A site built from short stretches of helix and their adjoining loops poses a mixed chemical problem: a binder must cover nonpolar side chains while finding partners for the backbone groups it shields from water. The target here, a DinB family protein from Mucilaginibacter, presents such a surface to an 80-residue minibinder.

Target sequence: MSNLHTIQFEPIFSEVFDTFKVFKSLSVVTVTCMPPGTSKNIWQILNHLILWQENELSLAEGKKTEKHFSEIDTWIKTELPNEQSDIDNAVRIFDNQISKIKTIASTLSLSELDFELKFRKILDMSTHLSFHLGEIVLLRRQCGNYPMPEDMQAFLEKD

Starting binder sequence: SNYSDEELAAKAKKLAELAEAADKGKDVNPEFVEAYDKLAEEAKDAKSVNAIGDLVLEKYPGIPLKALVKVVNALWRKVQ

Predicted starting complex, target first:
Amino acid sequence: MSNLHTIQFEPIFSEVFDTFKVFKSLSVVTVTCMPPGTSKNIWQILNHLILWQENELSLAEGKKTEKHFSEIDTWIKTELPNEQSDIDNAVRIFDNQISKIKTIASTLSLSELDFELKFRKILDMSTHLSFHLGEIVLLRRQCGNYPMPEDMQAFLEKD
Amino acid sequence: SNYSDEELAAKAKKLAELAEAADKGKDVNPEFVEAYDKLAEEAKDAKSVNAIGDLVLEKYPGIPLKALVKVVNALWRKVQ
Repeated sequence: MSNLHTIQFEPIFSEVFDTFKVFKSLSVVTVTCMPPGTSKNIWQILNHLILWQENELSLAEGKKTEKHFSEIDTWIKTELPNEQSDIDNAVRIFDNQISKIKTIASTLSLSELDFELKFRKILDMSTHLSFHLGEIVLLRRQCGNYPMPEDMQAFLEKD
Repeated sequence: SNYSDEELAAKAKKLAELAEAADKGKDVNPEFVEAYDKLAEEAKDAKSVNAIGDLVLEKYPGIPLKALVKVVNALWRKVQ
């Protein structure tokens, strides 16, 4: 067996989808807080991520081949969930999407026909998630419900 | 308090309407201004929107969700 065809991409991507616990223990108050100068709340950002990732995963899985995708259409207009279970379900959907991305990465091979497409979609989703995680961290800090930098190590180590 | 859960929910809804009306500079019922000002005083040392949410839910356990969000956001902006 040749190791030239078995590069393990899972370790390469294992930490790039870390959410830094920004979606743990969300409540209606947490996801709807809007400090002055904000245009989107966490409920809207979470749903945007889900819709965006659904499209990217469909392309990576070969279920969609068209380029007709409007990023603007992934922003929901409603500003709050109907109930707490809507939040819990959205987080579960998001987590399942992350698991699907990691599964694609764990089976990624340089020799497969659609390698470049899958690699680009993993990278695009990682970059897009990181951008919006920054927004969520800022929103939560401005609303008093996320640790400041000096407290992050202890926060992340608590399981 | 001697108010029923339904009476508390109605008061909470009117409190949310007051918070929204006050942001727009409209005349408000004096009874609800006093309740809102009392909440703002109790929330003045809150360190998070979650603490304000807990305070409002303790006083108005039947509060409709939309009203809760409006009151909590208004109080957080007021006490910063």

All complexes described here are models, and the binding outcomes are predicted from them rather than measured.

At the outset, binder Ser48 rests on target Gly144, while Val49 and Asn50 of helix 3 engage the region around target Val29, Thr30, Cys143 and Asn145. Along binder helix 4, Leu65, Lys66, Leu68, Val69 and Val72 cover target Val28, Val29, Thr32 and Leu80, and Asn73, Trp76 and Arg77 hydrogen-bond to the target's backbone. Every substitution is made in the binder, and each round is compared with the current lead, initially the starting design.

## Round 1: Ser48Gln/Asn50Ala/Asn73Val/Trp76Met

Ser48Gln/Asn50Ala/Asn73Val/Trp76Met underperforms severely in silico. No reliable pose emerges, but the new side chains cannot reproduce the hydrogen bonds from Asn50 to target Thr30 and Asn145, from Asn73 to the backbone of target Thr32 and Met34, or from Trp76 to that of target Gln142. This loss of polar anchoring is a plausible cause, although no one substitution can be blamed.

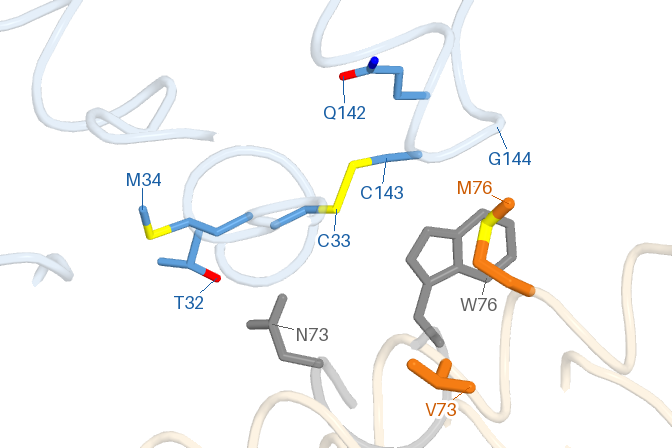
Asn73Val and Trp76Met are laid onto the earlier pose near target Thr32, Met34, Gln142 and Cys143, with old side chains in gray, new ones in orange and target residues in blue. Here and below, any dashes link polar atoms that lie close in one sampled model; only those that persist from model to model count as bonds in the text.

## Round 2: Val72Leu

Val72Leu is computed to be unfavorable. Either side chain sits against target Val29, but with leucine present, binder Val49 no longer packs against target Cys143. The longer side chain may hold helix 4 a little off the surface and disturb the neighboring fit.

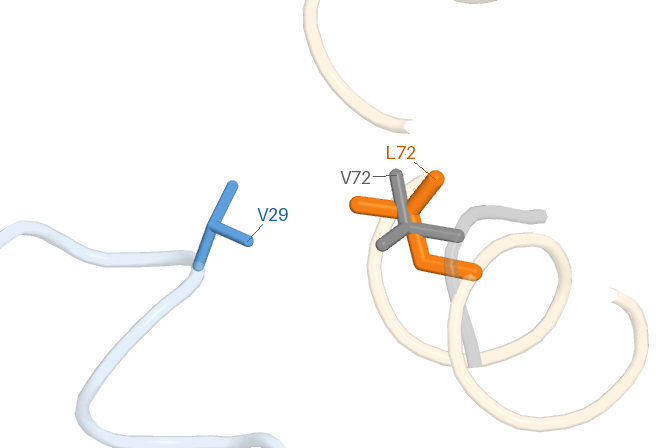
Val72Leu is shown beside target Val29.

## Round 3: Asn73Glu

The calculation disfavors Asn73Glu. Asparagine hydrogen-bonds to the backbone of target Thr32 and Met34, whereas glutamate only grazes Met34, and binder Arg77 loses its own bond to that residue. Glutamate is longer and, when charged, cannot donate a hydrogen bond, which probably makes it a poor partner for this stretch of main chain.

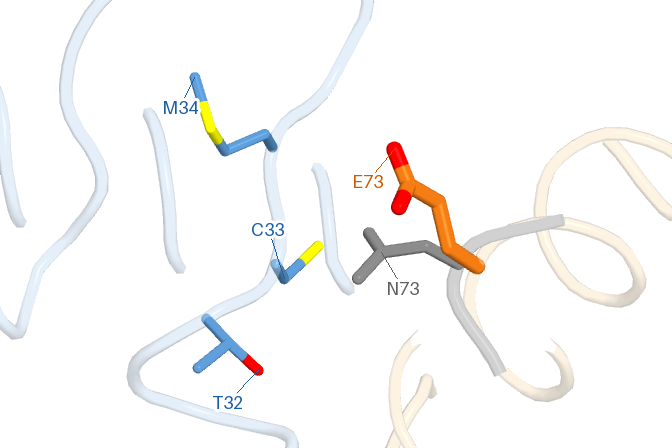
Asn73Glu appears with target Thr32, Cys33 and Met34.

## Round 4: Arg77Phe

Arg77Phe is predicted to be harmless, but brings no gain and is not retained. Arginine's hydrogen bond to the backbone of target Met34 gives way to ring packing across Cys33, Met34, Pro35 and Pro36. Binder Trp76 also gains contact with target Gly144, while Asn73 loses its bond to target Thr32. Added nonpolar contact appears to offset the polar losses.

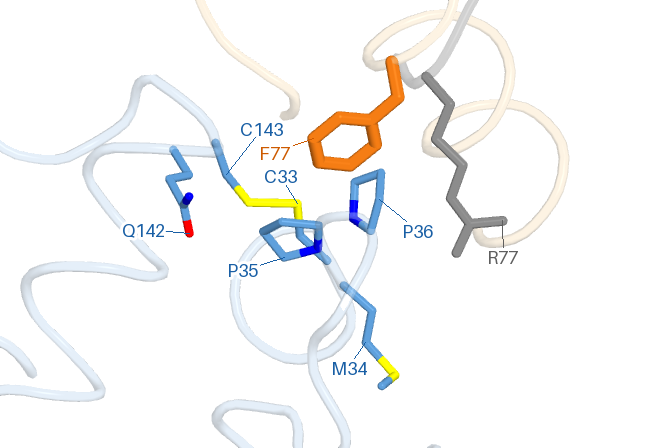
Arg77Phe is drawn with target Cys33 through Pro36, Gln142 and Cys143.

## Round 5: Lys47His/Leu65Val/Asn73Phe/Trp76Arg

Lys47His/Leu65Val/Asn73Phe/Trp76Arg is strongly disfavored by the calculation, and the binder cannot be placed with confidence. In the current lead, Lys47 only brushes target Gly144 and Leu65 meets target Val28, while Asn73 and Trp76 bond to the target's backbone. Replacing the small amide with a bulky ring and the indole with a flexible cation may disrupt that anchoring, though the effects are not separable.

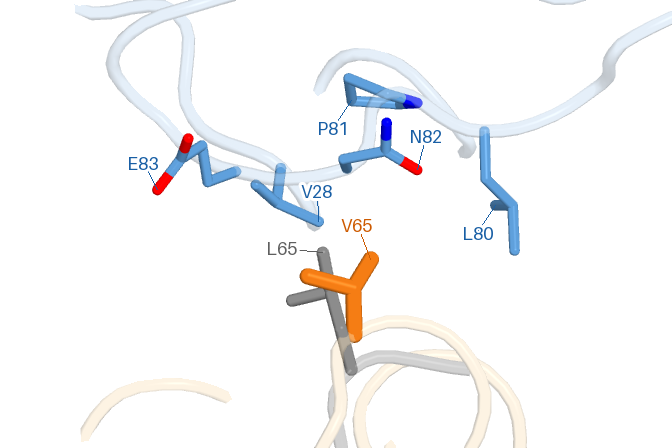
Leu65Val is shown near target Val28 and Leu80 through Glu83.

## Round 6: Leu68Ile

Leu68Ile underperforms the current lead in silico. Leucine reaches from helix 4 to target Val29, but its isomer keeps no stable contact with the target. Moving the branch point toward the backbone seems to withdraw bulk from where it is needed, so hydrophobicity alone does not appear sufficient.

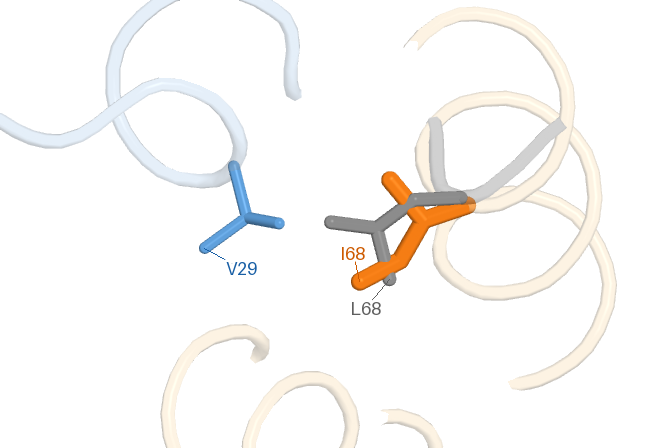
Leu68Ile is drawn with target Val29.

## Round 7: Lys13Glu

Lys13Glu is predicted to be helpful, and the variant becomes the current lead. The position lies in helix 1, where neither residue makes steady contact with the target, so contacts do not explain the gain. The charge reversal might act through the binder's fold or its overall electrostatics.

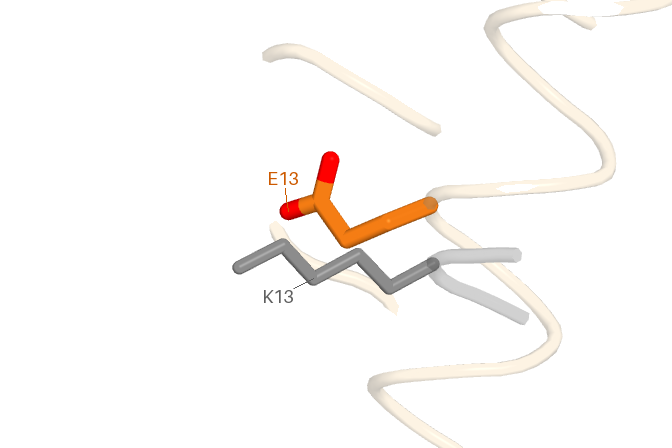
Lys13Glu is shown with no target residue close enough to draw.

## Round 8: Ser48Ala/Leu65Val/Asn73Pro/Arg77Tyr

Ser48Ala/Leu65Val/Asn73Pro/Arg77Tyr is computed to be highly unfavorable and yields no dependable pose. It shortens the residues that meet target Gly144 and Val28 and replaces those bonded to the backbone of target Thr32 and Met34. Proline is a reasonable suspect, since it lacks a backbone NH and could distort helix 4, but it is not tested alone.

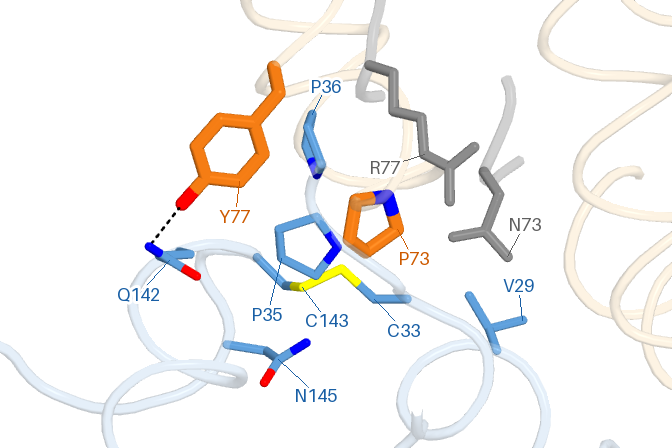
Arg77Tyr and Asn73Pro appear among target Val29, Cys33, Pro35, Pro36 and Cys143.

## Round 9: Val49Ile/Asn50Ser/Arg77Ala/Gln80Asp

Val49Ile/Asn50Ser/Arg77Ala/Gln80Asp is predicted to be very harmful. Ile49 keeps valine's packing and its main-chain bond to target Cys143, and also reaches target Val29. Ser50, however, merely skims target Thr30 and Asn145, apparently too short to bond as asparagine does. Ala77 loses the bond to target Met34, and Asp80 loses a faint contact with target Gln142. Even the unchanged binder Asn73 releases the target's backbone, suggesting that these polar contacts depend on one another.

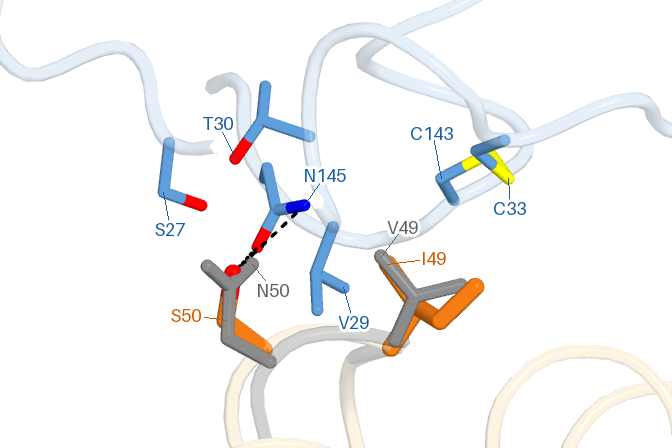
Val49Ile and Asn50Ser are shown with target Val29, Thr30, Cys33, Cys143 and Asn145.

## Round 10: Phe32Asp/Asn50Asp/Leu65Val/Leu68Tyr

Phe32Asp/Asn50Asp/Leu65Val/Leu68Tyr outperforms the current lead in silico, and all four substitutions are carried forward. Asp50, close to asparagine in shape, preserves the hydrogen bonds to target Thr30 and Asn145. Tyr68 covers target Val28 as well as Val29, position 65 shifts from target Val28 to Leu80, and binder Val49 gains packing against target Val29. Binder position 32, in helix 2, has no steady target contact in either form. Broader coverage of the nonpolar patch may account for the gain, but credit belongs to the set.

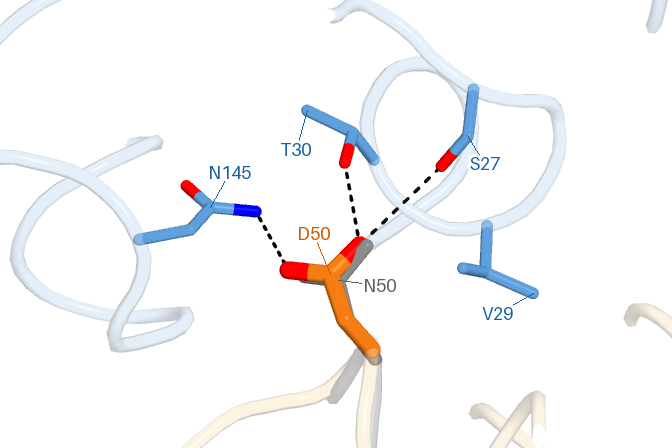
Asn50Asp is drawn with target Ser27, Val29, Thr30 and Asn145.

## Round 11: Asp23Glu

Asp23Glu is computed to be neutral and is not adopted. It lengthens a helix 1 side chain without altering its charge, and neither form engages the target, which fits the lack of effect.

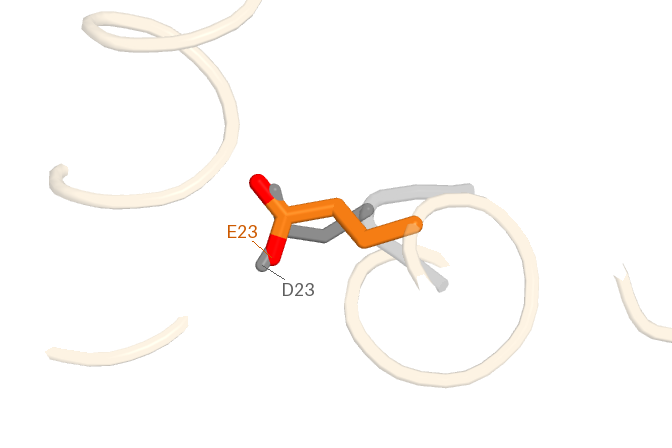
Asp23Glu appears with no target residue in drawing range.

## Round 12: Val69His

The calculation heavily disfavors Val69His. Histidine lies against target Thr32 and Leu80 just as valine does, so the contact partners alone do not explain the drop. A larger, polar imidazole may fit poorly in this space, or be buried without a hydrogen-bonding partner.

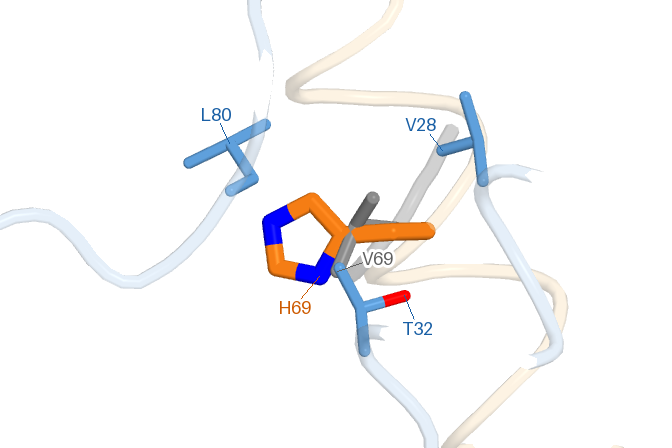
Val69His is shown with target Val28, Thr32 and Leu80.

## Round 13: Val49Trp/Asp50Ala/Val72Met/Gln80Ile

Val49Trp/Asp50Ala/Val72Met/Gln80Ile underperforms by a wide margin in silico, leaving the binder's placement uncertain. Tryptophan may be too large for the niche that Val49 occupies among target Val29, Cys33 and Cys143, and alanine cannot keep the side-chain bonds to target Thr30 and Asn145. Methionine lengthens another residue facing Val29, while the replaced Gln80 has only marginal contacts. Their individual shares remain unknown.

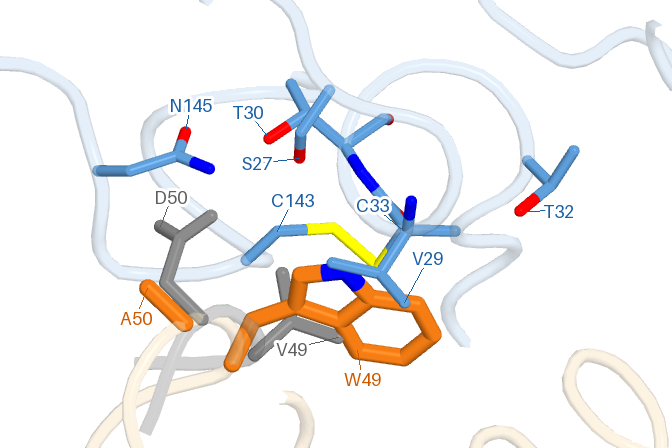
Val49Trp and Asp50Ala are overlaid on the earlier pose near target Val29, Thr30, Cys33, Cys143 and Asn145.

## Round 14: Gly53Val/Val65Leu/Asn73Asp/Arg77Tyr

Gly53Val/Val65Leu/Asn73Asp/Arg77Tyr is predicted to be severely harmful, and no trustworthy complex results. Val53 adds bulk where glycine just approaches target Val29, and Leu65 restores the original residue at a position now facing target Leu80. Asp73 keeps asparagine's shape but lacks its donor group, while Tyr77 replaces the other residue bonded to target Met34. Crowding and lost backbone recognition could both contribute.

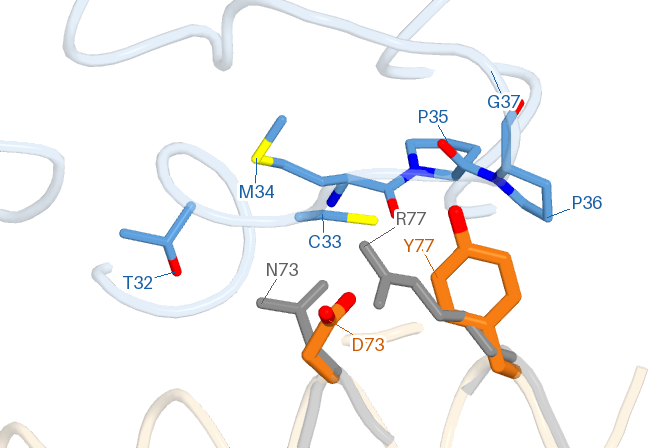
Asn73Asp and Arg77Tyr are superimposed on the earlier pose beside target Thr32 through Gly37.

## Round 15: Lys47Glu

Lys47Glu performs about as well as the current lead in silico and is set aside. With either charge, this loop residue makes only glancing contact with target Gly144, suggesting that charge matters little at this edge of the interface.

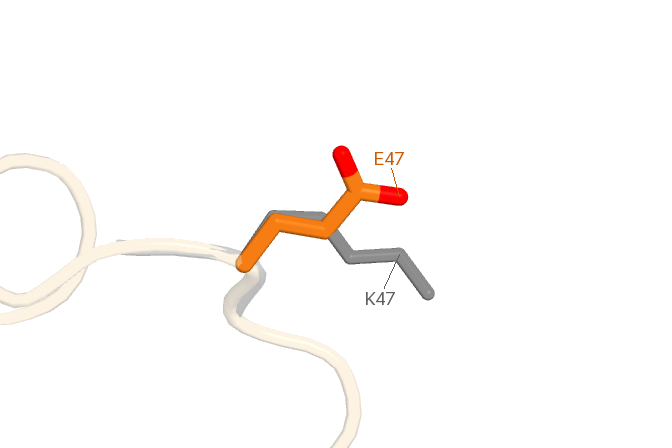
Lys47Glu is shown without target residues, none being near enough to draw.

## Round 16: Val71Ile

Val71Ile is favored by the calculation and joins the current lead. Although it lies in helix 4, neither side chain holds a contact with the target, so the interface offers no direct explanation. The extra carbon might improve packing within the binder and steady the helix.

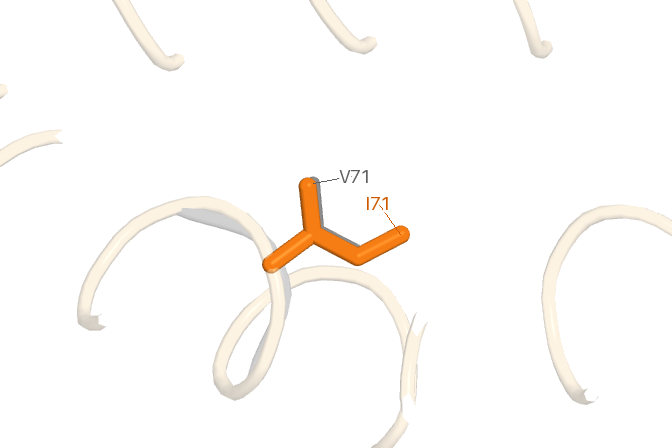
Val71Ile is pictured with no target residue close enough to include.

## Round 17: Lys26Glu

Lys26Glu is predicted to be harmless but no better, and is not kept. This loop position has no persistent target contact before or after. Binder Arg77 picks up packing against target Pro36, without evident benefit.

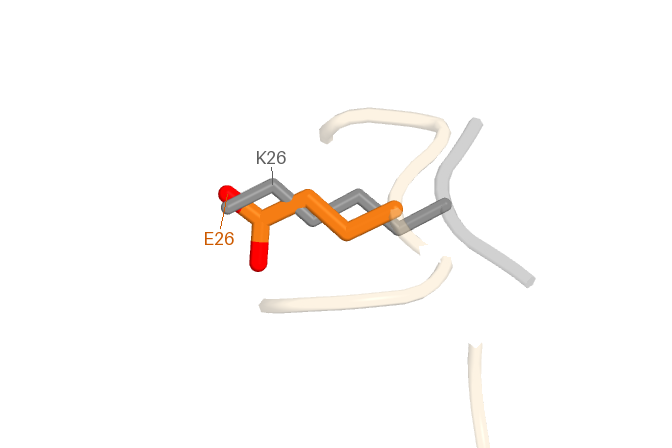
Lys26Glu is drawn with no target residue nearby.

## Round 18: Ile63Val

The calculation is indifferent to Ile63Val, so isoleucine stays. Neither residue makes lasting contact with the target, and the loop before helix 4 appears to tolerate the smaller side chain.

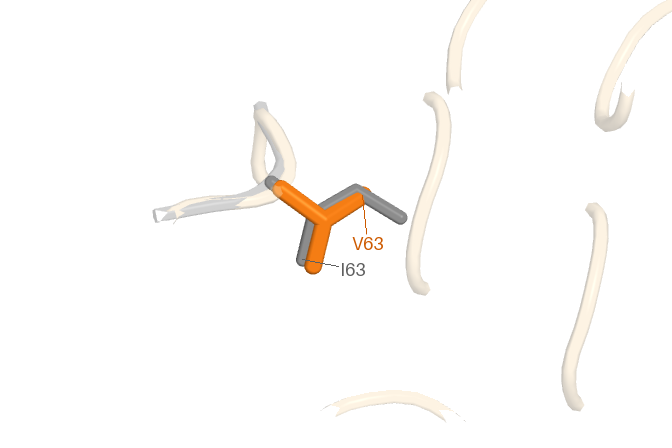
Ile63Val is shown with all target residues beyond drawing range.

## The final design and the demands of the site

The best design is that of round 16, which carries Lys13Glu/Phe32Asp/Asn50Asp/Leu65Val/Leu68Tyr/Val71Ile. It far outperforms the starting design in silico, and its interface is predicted with confidence.

Final binder sequence: SNYSDEELAAKAEKLAELAEAADKGKDVNPEDVEAYDKLAEEAKDAKSVDAIGDLVLEKYPGIPVKAYVKIVNALWRKVQ

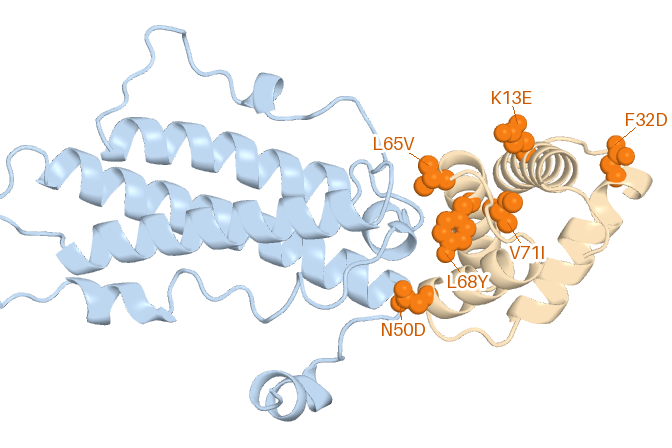
The final complex is shown with the target in pale blue, the binder in pale orange and the side chains that differ from the start as orange spheres.

The predictions favor close, size-matched packing over target Val28, Val29, Thr32 and Leu80. Compact valines suit binder positions 69 and 72, where histidine and leucine, respectively, are disfavored. Position 68 appears to need reach, which leucine or tyrosine supplies and isoleucine does not, although Tyr68 and Val65 are favored only as part of a set. On helix 3, Val49 combines packing with a main-chain bond to target Cys143, and asparagine or aspartate at position 50 bonds to target Thr30 and Asn145.

The models also favor partners for the target's exposed backbone, most clearly the amide of binder Asn73 against target Thr32 and Met34; every variant that replaces it underperforms. Binder Trp76 serves the backbone of target Gln142, though its contribution is never isolated, and position 77 accepts either arginine's hydrogen bond or phenylalanine's packing. Away from the interface, binder Glu13 and Ile71 are predicted to help for reasons the contacts leave open. What the predictions discourage is extra bulk at the closely fitted valines and the removal of several polar anchors at once.